The chemical problem at this site was how to cover exposed aromatic rings surrounded by lysines, an arginine and several asparagines. A binder had to bury nonpolar surface while still giving those charged and polar groups a partner or access to water. The target was an HTH HARE-type domain-containing protein from Bacillales, possibly just one domain of it.

Target sequence: MQEEFKLNEQTLKFIIDFERGVESGKCFTIQELVDIFKTSHFHKAKFDTYKKTPNNSMWYAIRRSENWIKVKNGGTYMKK

The starting minibinder had 79 residues: SEKEENLKVSGFLISLVDEAEDLMENASPENRRILKRLIAIVEYLVAIDEYEGLVEAKRAVLEEARKVVDIIKAEQANQ

Modelled complex:
Amino acid sequence: MQEEFKLNEQTLKFIIDFERGVESGKCFTIQELVDIFKTSHFHKAKFDTYKKTPNNSMWYAIRRSENWIKVKNGGTYMKK
Amino acid sequence: SEKEENLKVSGFLISLVDEAEDLMENASPENRRILKRLIAIVEYLVAIDEYEGLVEAKRAVLEEARKVVDIIKAEQANQ
């Protein structure tokens, strides 16, 4: 089995790293997190060719993190 | 396009998860278990399509999951 960078793994690694610098109570939308992810070293150019959007991957990643909580409907998450 | 369709269907699935989570606050133990399982299935389906869109599978799941959520929503609105 070939090893490769996977979008779901990279967004999760991004969230784990990014949250370390986020003050408790700060809120972000999924789109804001995706925009920041695209400027980070976790983003790889090949992800732009995928049919899957990074938004879905980021949504999945942040929901697996125990350090974020959904605030109201609309895809906004708060750093605990 | 296929990418646009995948994004749209995934958006509906994500919105359904938001609805399911809102319903869990006041759900019976049985309905909470159903909603938790539905959420897990949808999360996985949204997550696994790194290379292919899985649009048809997503549509099929959306159709069935919508029915389940709407039934529980109606039950809670009545009592």

All structures and binding outcomes here came from computation, not experiment. A script chose substitutions in the binder, and each variant was made from and compared with the best design so far, which I call the reference.

The first variant changed aspartate 18 to glycine in helix 1, where the aspartate formed a salt bridge with target Lys70. With glycine, the binder ended up with worse predicted binding. It could not be placed reliably on the target. Losing the charge pair and making the helix more flexible were both plausible costs.

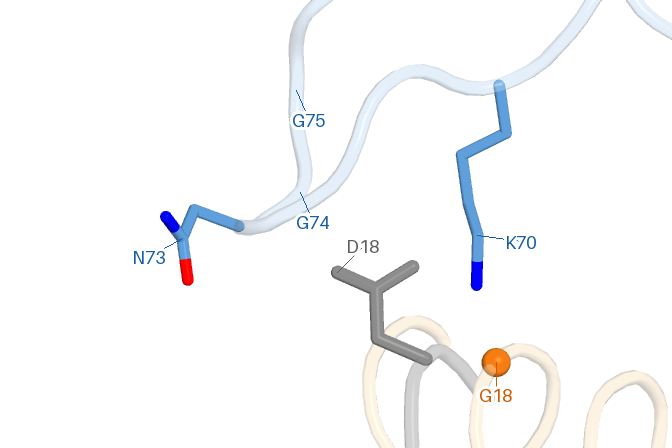
Aspartate 18 to glycine beside target Lys70 and Asn73, with the old side chain gray, the new one orange and target residues blue. In every panel, a dashed line is a polar contact in that particular model; only those that persist from model to model count as bonds in the text.

Next came asparagine 6 to arginine, at a helix 1 position that only grazed target Lys51 and Lys52. Arginine on the binder brought predicted binding down from the reference. No dependable complex emerged, perhaps because the two lysines repelled the added positive charge.

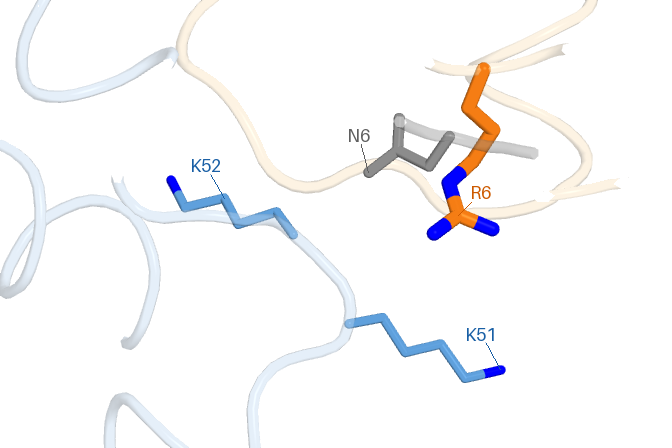
Asparagine 6 to arginine, with target Lys51 and Lys52.

In helix 2, isoleucine 39 to methionine replaced a side chain in marginal contact with target Arg63. Where this substitution was made, computed affinity slipped. The binding geometry was uncertain, and so faint an original contact did not explain the loss.

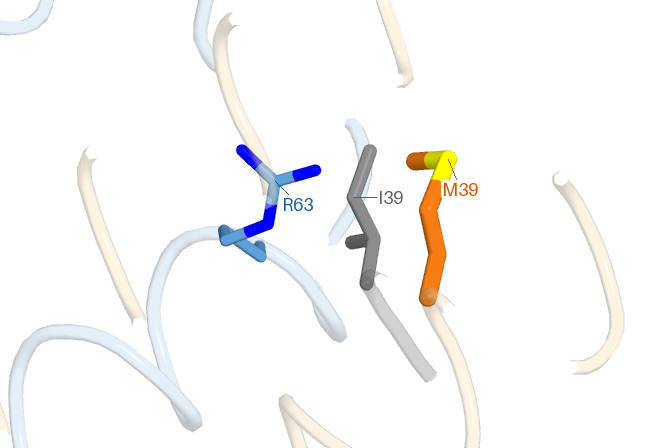
Isoleucine 39 to methionine, with target Arg63.

Leucine 7 to glutamate altered a helix 1 residue resting against target Thr53. Given this substitution, the variant was expected to bind better than the reference, and it became the new reference. Glu7 still lay against that threonine, although binder Asp49 stopped packing against target Lys52. The contacts showed no obvious gain, but extra negative charge may have suited the lysine-rich surroundings.

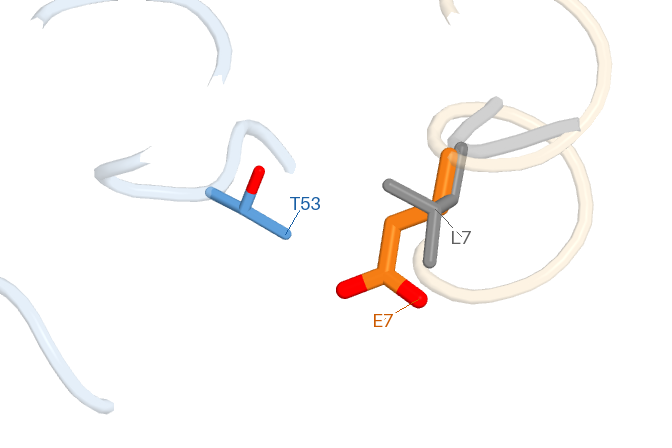
Leucine 7 to glutamate, with target Thr53.

One helical turn along, serine 10 to aspartate replaced a hydrogen-bond partner of target Asn56. This binder ended up binding far worse in the prediction. Asp10 kept the bond and also packed against the asparagine. Elsewhere, binder Lys3 gained a hydrogen bond to the backbone of target Tyr50, while binder Glu43 lost its packing against target Tyr60. In this arrangement, partly burying a carboxylate may have cost more than its contacts repaid.

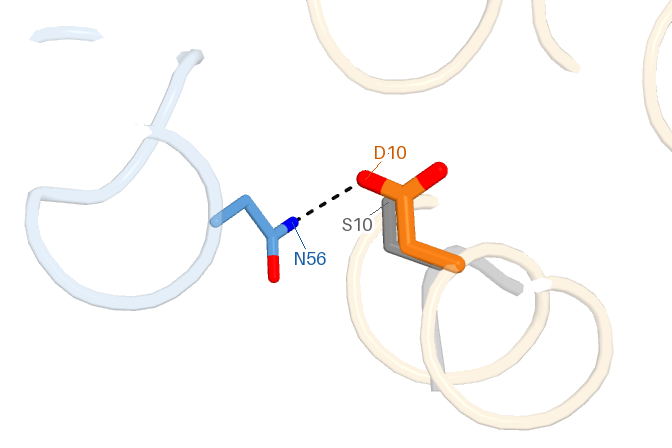
Serine 10 to aspartate, with target Asn56.

Glutamate 7 to asparagine revisited the position lying against target Thr53. Asparagine on the binder lowered modelled binding relative to the reference. The threonine contact survived, which suggested that the glutamate's charge or better helix-forming tendency had mattered.

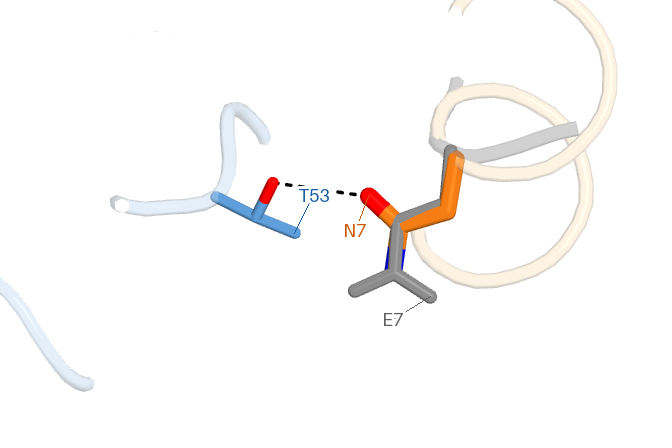
Glutamate 7 to asparagine, with target Thr53.

One variant combined glutamate 2 to leucine, asparagine 6 to glutamine and glutamate 21 to lysine, all in helix 1. In the reference, Glu2 packed and paired its charge with target Lys51, Asn6 hydrogen-bonded to that lysine's backbone, and Glu21 formed salt bridges with target Arg63 and Lys70. Where all three were replaced, predicted affinity fell steeply. No trustworthy placement was found. Removing two acids and pointing a lysine at basic residues probably hurt, though the individual effects could not be separated.

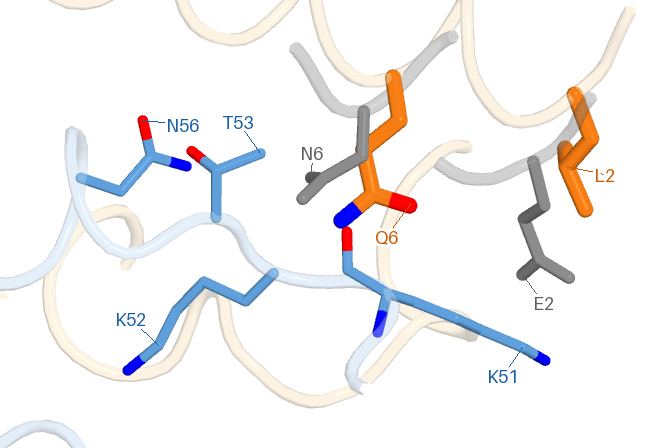
Asparagine 6 to glutamine and glutamate 2 to leucine, overlaid on the earlier design's pose, with target Lys51, Lys52, Thr53 and Asn56.

Asparagine 6 to glutamate exchanged the amide bonded to the backbone of target Lys51 for an acid. Given this substitution, the variant was expected to roughly equal the reference in binding, and it was not kept. Glu6 hydrogen-bonded to target Asn56 instead. The backbone of binder Val46 also bonded to that asparagine, and binder Glu50 to the backbone of target Lys52, while binder Lys3 lost a bond to the backbone of target Asp48. These exchanges apparently cancelled out.

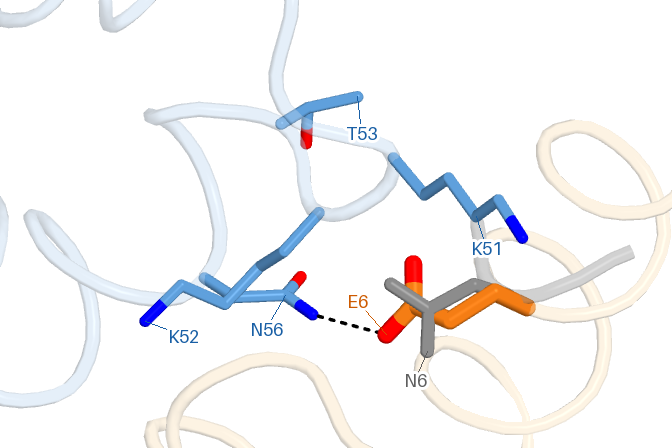
Asparagine 6 to glutamate, with target Lys51, Lys52, Thr53 and Asn56.

Asparagine 6 to glutamine, now alone, moved the amide that bonded to target Lys51 one carbon farther out. As for this substitution, the binder ended up with weaker computed binding. Gln6 found no lasting partner, and binder Lys3 and Asp18 lost their hydrogen bonds to the target backbone at Asp48 and Gly74, respectively. The longer amide probably had the wrong reach.

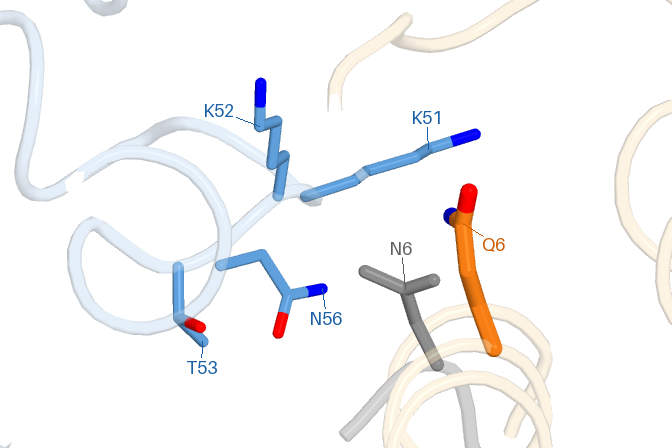
Asparagine 6 to glutamine, with target Lys51, Lys52, Thr53 and Asn56.

Glutamate 43 to tryptophan changed a helix 2 residue that lay across target Trp59 and Tyr60 and formed a salt bridge with target Arg63. Tryptophan on the binder sent predicted binding far below the reference. The complex could not be modelled with confidence. Glutamate offers both carbons for packing and a terminal charge, whereas the indole lacked the charge and may have crowded the rings.

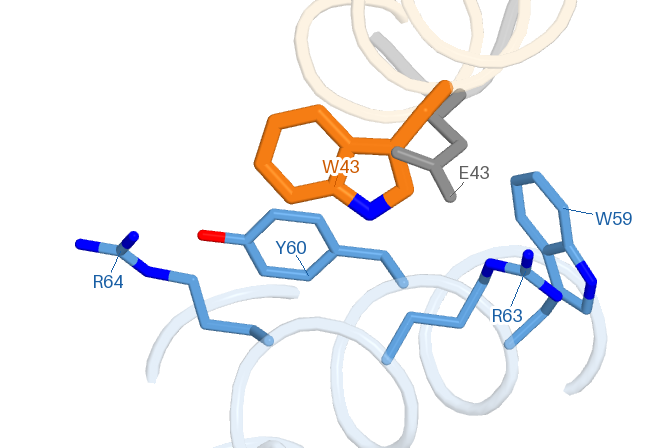
Glutamate 43 to tryptophan, with target Trp59, Tyr60, Arg63 and Arg64.

In the loop after helix 2, isoleucine 48 to glutamine replaced a residue that just brushed target Lys52. Where glutamine went in, modelled affinity dropped. Gln48 made only glancing contact with target Asn8. Binder Tyr51 gained packing against target Tyr50, and binder Lys3 lost its bond to the backbone of target Asp48. These shifts offered no clear explanation.

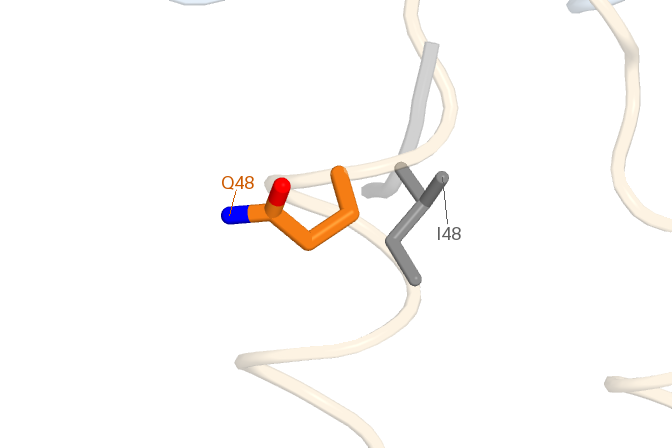
Isoleucine 48 to glutamine, with no target residue near enough to draw.

Another variant joined glutamate 43 to tyrosine, valine 46 to tyrosine and isoleucine 48 to serine. Glu43 had engaged target Trp59, Tyr60 and Arg63, its helix 2 neighbour Val46 sat against target Asn56 and Trp59, and Ile48 skimmed target Lys52. Given these substitutions, the variant was expected to fall far short of the reference in binding. Its position on the target was unresolved. Crowding by two new rings and loss of the salt bridge were possible causes.

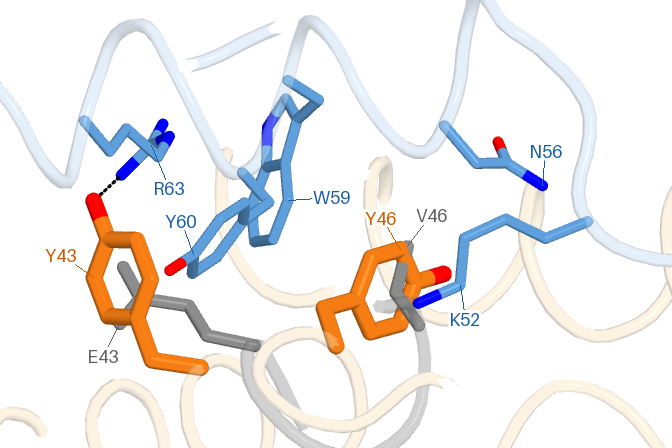
Valine 46 to tyrosine and glutamate 43 to tyrosine, with target Asn56, Trp59, Tyr60 and Arg63.

Glutamate 7 to leucine and serine 10 to aspartate were then tried with arginine 32 to lysine. Glu7 touched target Thr53, Ser10 bonded to target Asn56, and Arg32 in helix 2 had no consistent target contact. With this trio, the binder ended up with far worse predicted binding. There was no reliable complex to inspect, although the result resembled that of Asp10 alone.

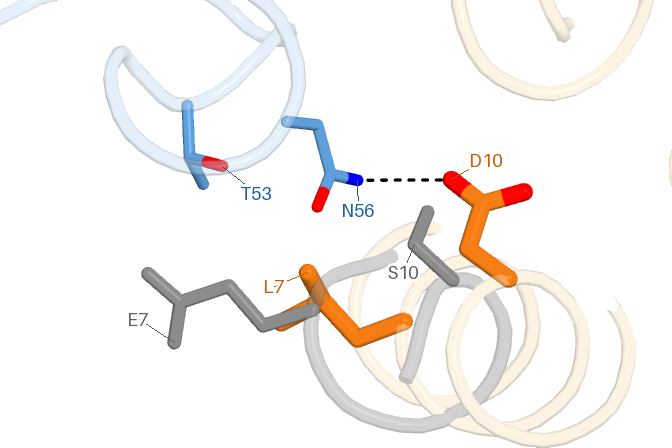
Serine 10 to aspartate and glutamate 7 to leucine, with target Thr53 and Asn56.

Glutamate 7 to leucine and serine 10 to aspartate, facing target Thr53 and Asn56, were also combined with tyrosine 51 to aspartate, at a loop position that scarcely reached target Lys51. This set on the binder raised predicted binding above the reference, and all three were carried forward. Leu7 packed against target Thr53 and Asn55, while Asp10 hydrogen-bonded to target Thr53 and leaned on Asn56. Asp51 nestled against target Met1 and Tyr50, and its backbone hydrogen-bonded to the backbone of target Lys51 and Lys52.

Farther away, binder Glu25 gained a salt bridge with target Lys72, and binder Val42 met target Trp59. Binder Lys3 moved its bond from the backbone of target Asp48 to that of Tyr50 and stopped packing against target Lys51, while binder Asp18 lost its packing against target Asn73. Comparison with the preceding variant pointed to Asp51, which may have let the loop settle closer and so accommodated Asp10. However, those variants also differed at position 32, and Asp51 was never tested alone.

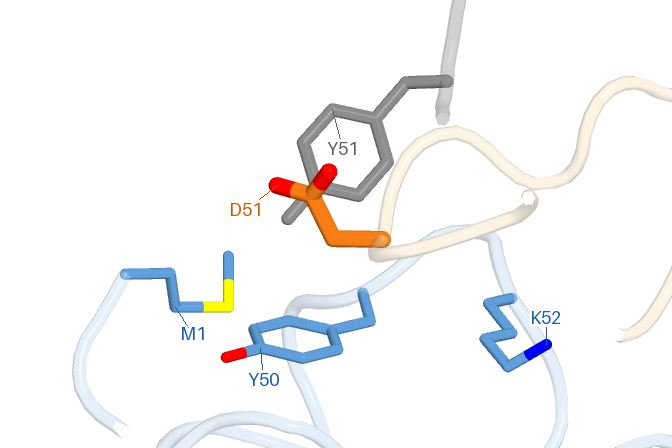
Tyrosine 51 to aspartate, with the old binder overlaid on the new pose beside target Met1, Tyr50 and Lys52.

Valine 46 to serine changed a residue that now packed against target Asn56, Trp59 and Tyr60 and bonded through its backbone to target Asn8 and Lys52. Where serine was introduced, predicted affinity climbed, and this variant became the reference. Ser46 kept the backbone bonds and the tyrosine contact, gave up the other packing, and hydrogen-bonded to target Asn56. Binder Asp10 added packing against target Thr53, while binder Lys3 lost its bond to target Tyr50. A small hydroxyl group probably suited this polar edge of the aromatic patch.

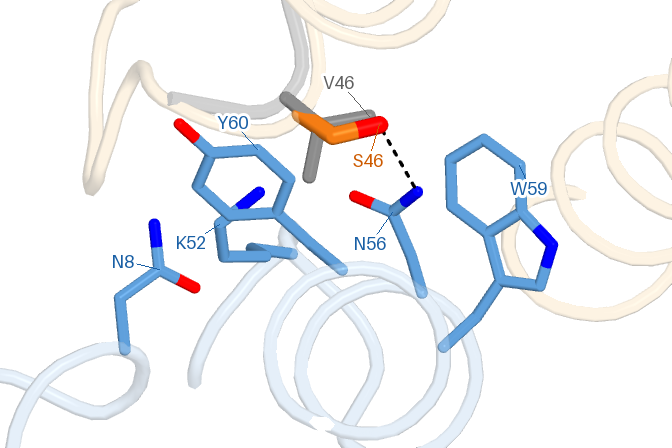
Valine 46 to serine, with target Asn8, Lys52, Asn56, Trp59 and Tyr60.

Glutamate 21 to aspartate shortened an acid that paired with target Arg63 and lay against target Lys70. Given this substitution, the variant was expected to bind about as well as the reference, which stayed unchanged. Asp21 preserved both contacts, suggesting that either length could deliver the charge. New packing of binder Leu13 against target Trp59, and of binder Ile14 against target Ile30 and Asn55, brought no evident benefit.

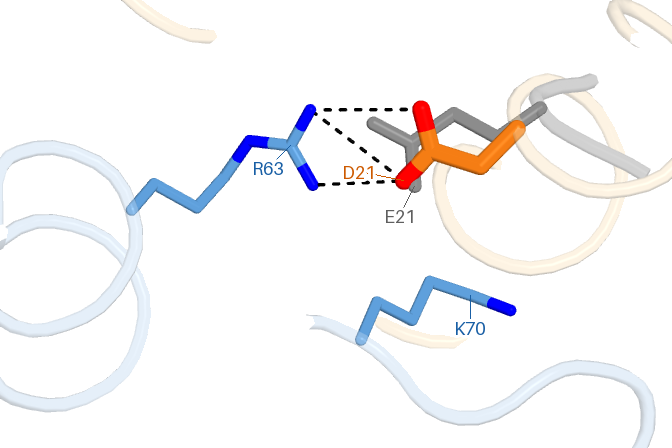
Glutamate 21 to aspartate, with target Arg63 and Lys70.

Asparagine 6 to glutamine was tried on this reference too, where Asn6 still bonded to the backbone of target Lys51. The binder ended up with poorer modelled binding. Gln6 packed against target Lys51 and Thr53, and binder Lys3 regained its bond to target Tyr50, but apparently neither made up for the hydrogen bond lost at position 6.

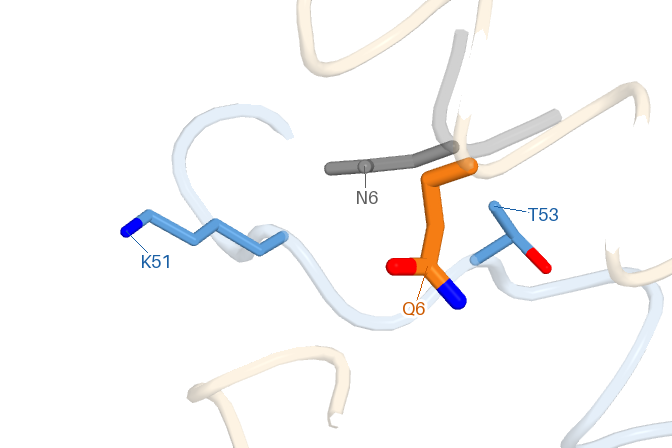
Asparagine 6 to glutamine, with target Lys51 and Thr53.

Aspartate 10 to threonine replaced a residue that hydrogen-bonded to target Thr53 and packed against both it and target Asn56. Threonine on the binder put computed binding far below the reference. Thr10 retained only the asparagine contact, although binder Lys3 again bonded to target Tyr50. Aspartate had been unfavourable earlier, so its value probably depended on an arrangement that let it engage target Thr53.

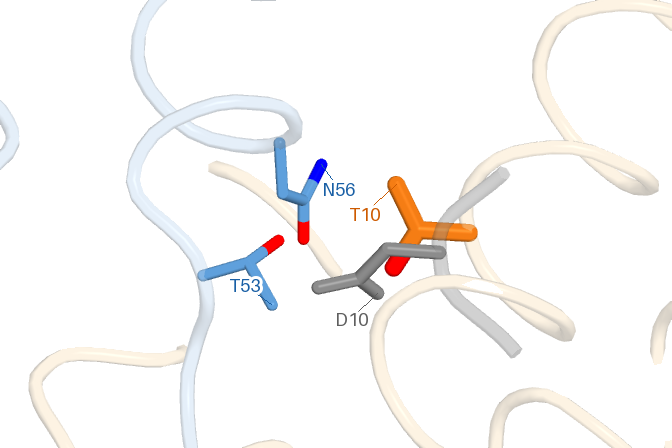
Aspartate 10 to threonine, with target Thr53 and Asn56.

The best design overall carried serine 10 to aspartate, valine 46 to serine and tyrosine 51 to aspartate, with position 7 back at leucine. It was predicted to bind far better than the start, through a confidently modelled interface.

Final sequence: SEKEENLKVDGFLISLVDEAEDLMENASPENRRILKRLIAIVEYLSAIDEDEGLVEAKRAVLEEARKVVDIIKAEQANQ

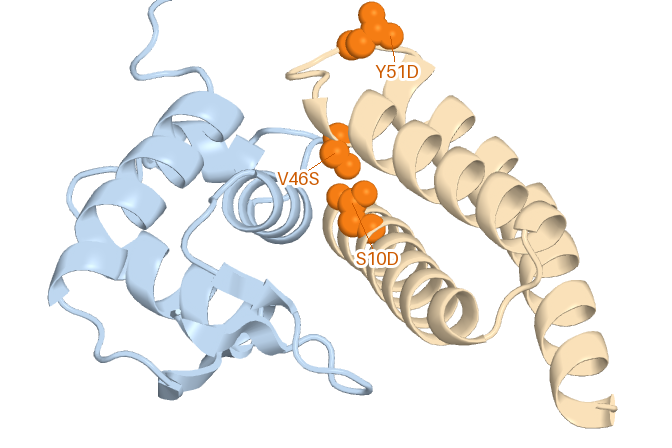
The whole final complex, with the target pale blue, the binder pale orange and side chains that differ from the start as orange spheres.

For this target, the predictions favoured acids around a compact nonpolar centre. Binder Glu2 paired with target Lys51, binder Asp18 and Asp22 with target Lys70, binder Glu25 with target Lys72, and binder Glu21 and Glu43 with target Arg63. Aspartate served about equally well at position 21. Binder Ile14, Val17, Val42 and Glu43 covered target Trp59, while binder Glu43, Ser46 and Ala47 met target Tyr60.

At the polar edge, the predictions preferred serine at binder position 46 and a hydrogen-bonding asparagine or glutamate at 6. Glutamate did better than leucine at 7 in the starting background, but the best design used Leu7 with Asp10 and Asp51. Those three are best treated as a set, since Asp10 was favoured only in that company and Asp51 was not among the final model's contacts. The predictions argued against arginine or glutamine at 6, asparagine at 7, threonine at 10, methionine at 39, glutamine at 48, large aromatics at 43 (alone or alongside one at 46), and removing the acids that faced the target's basic residues.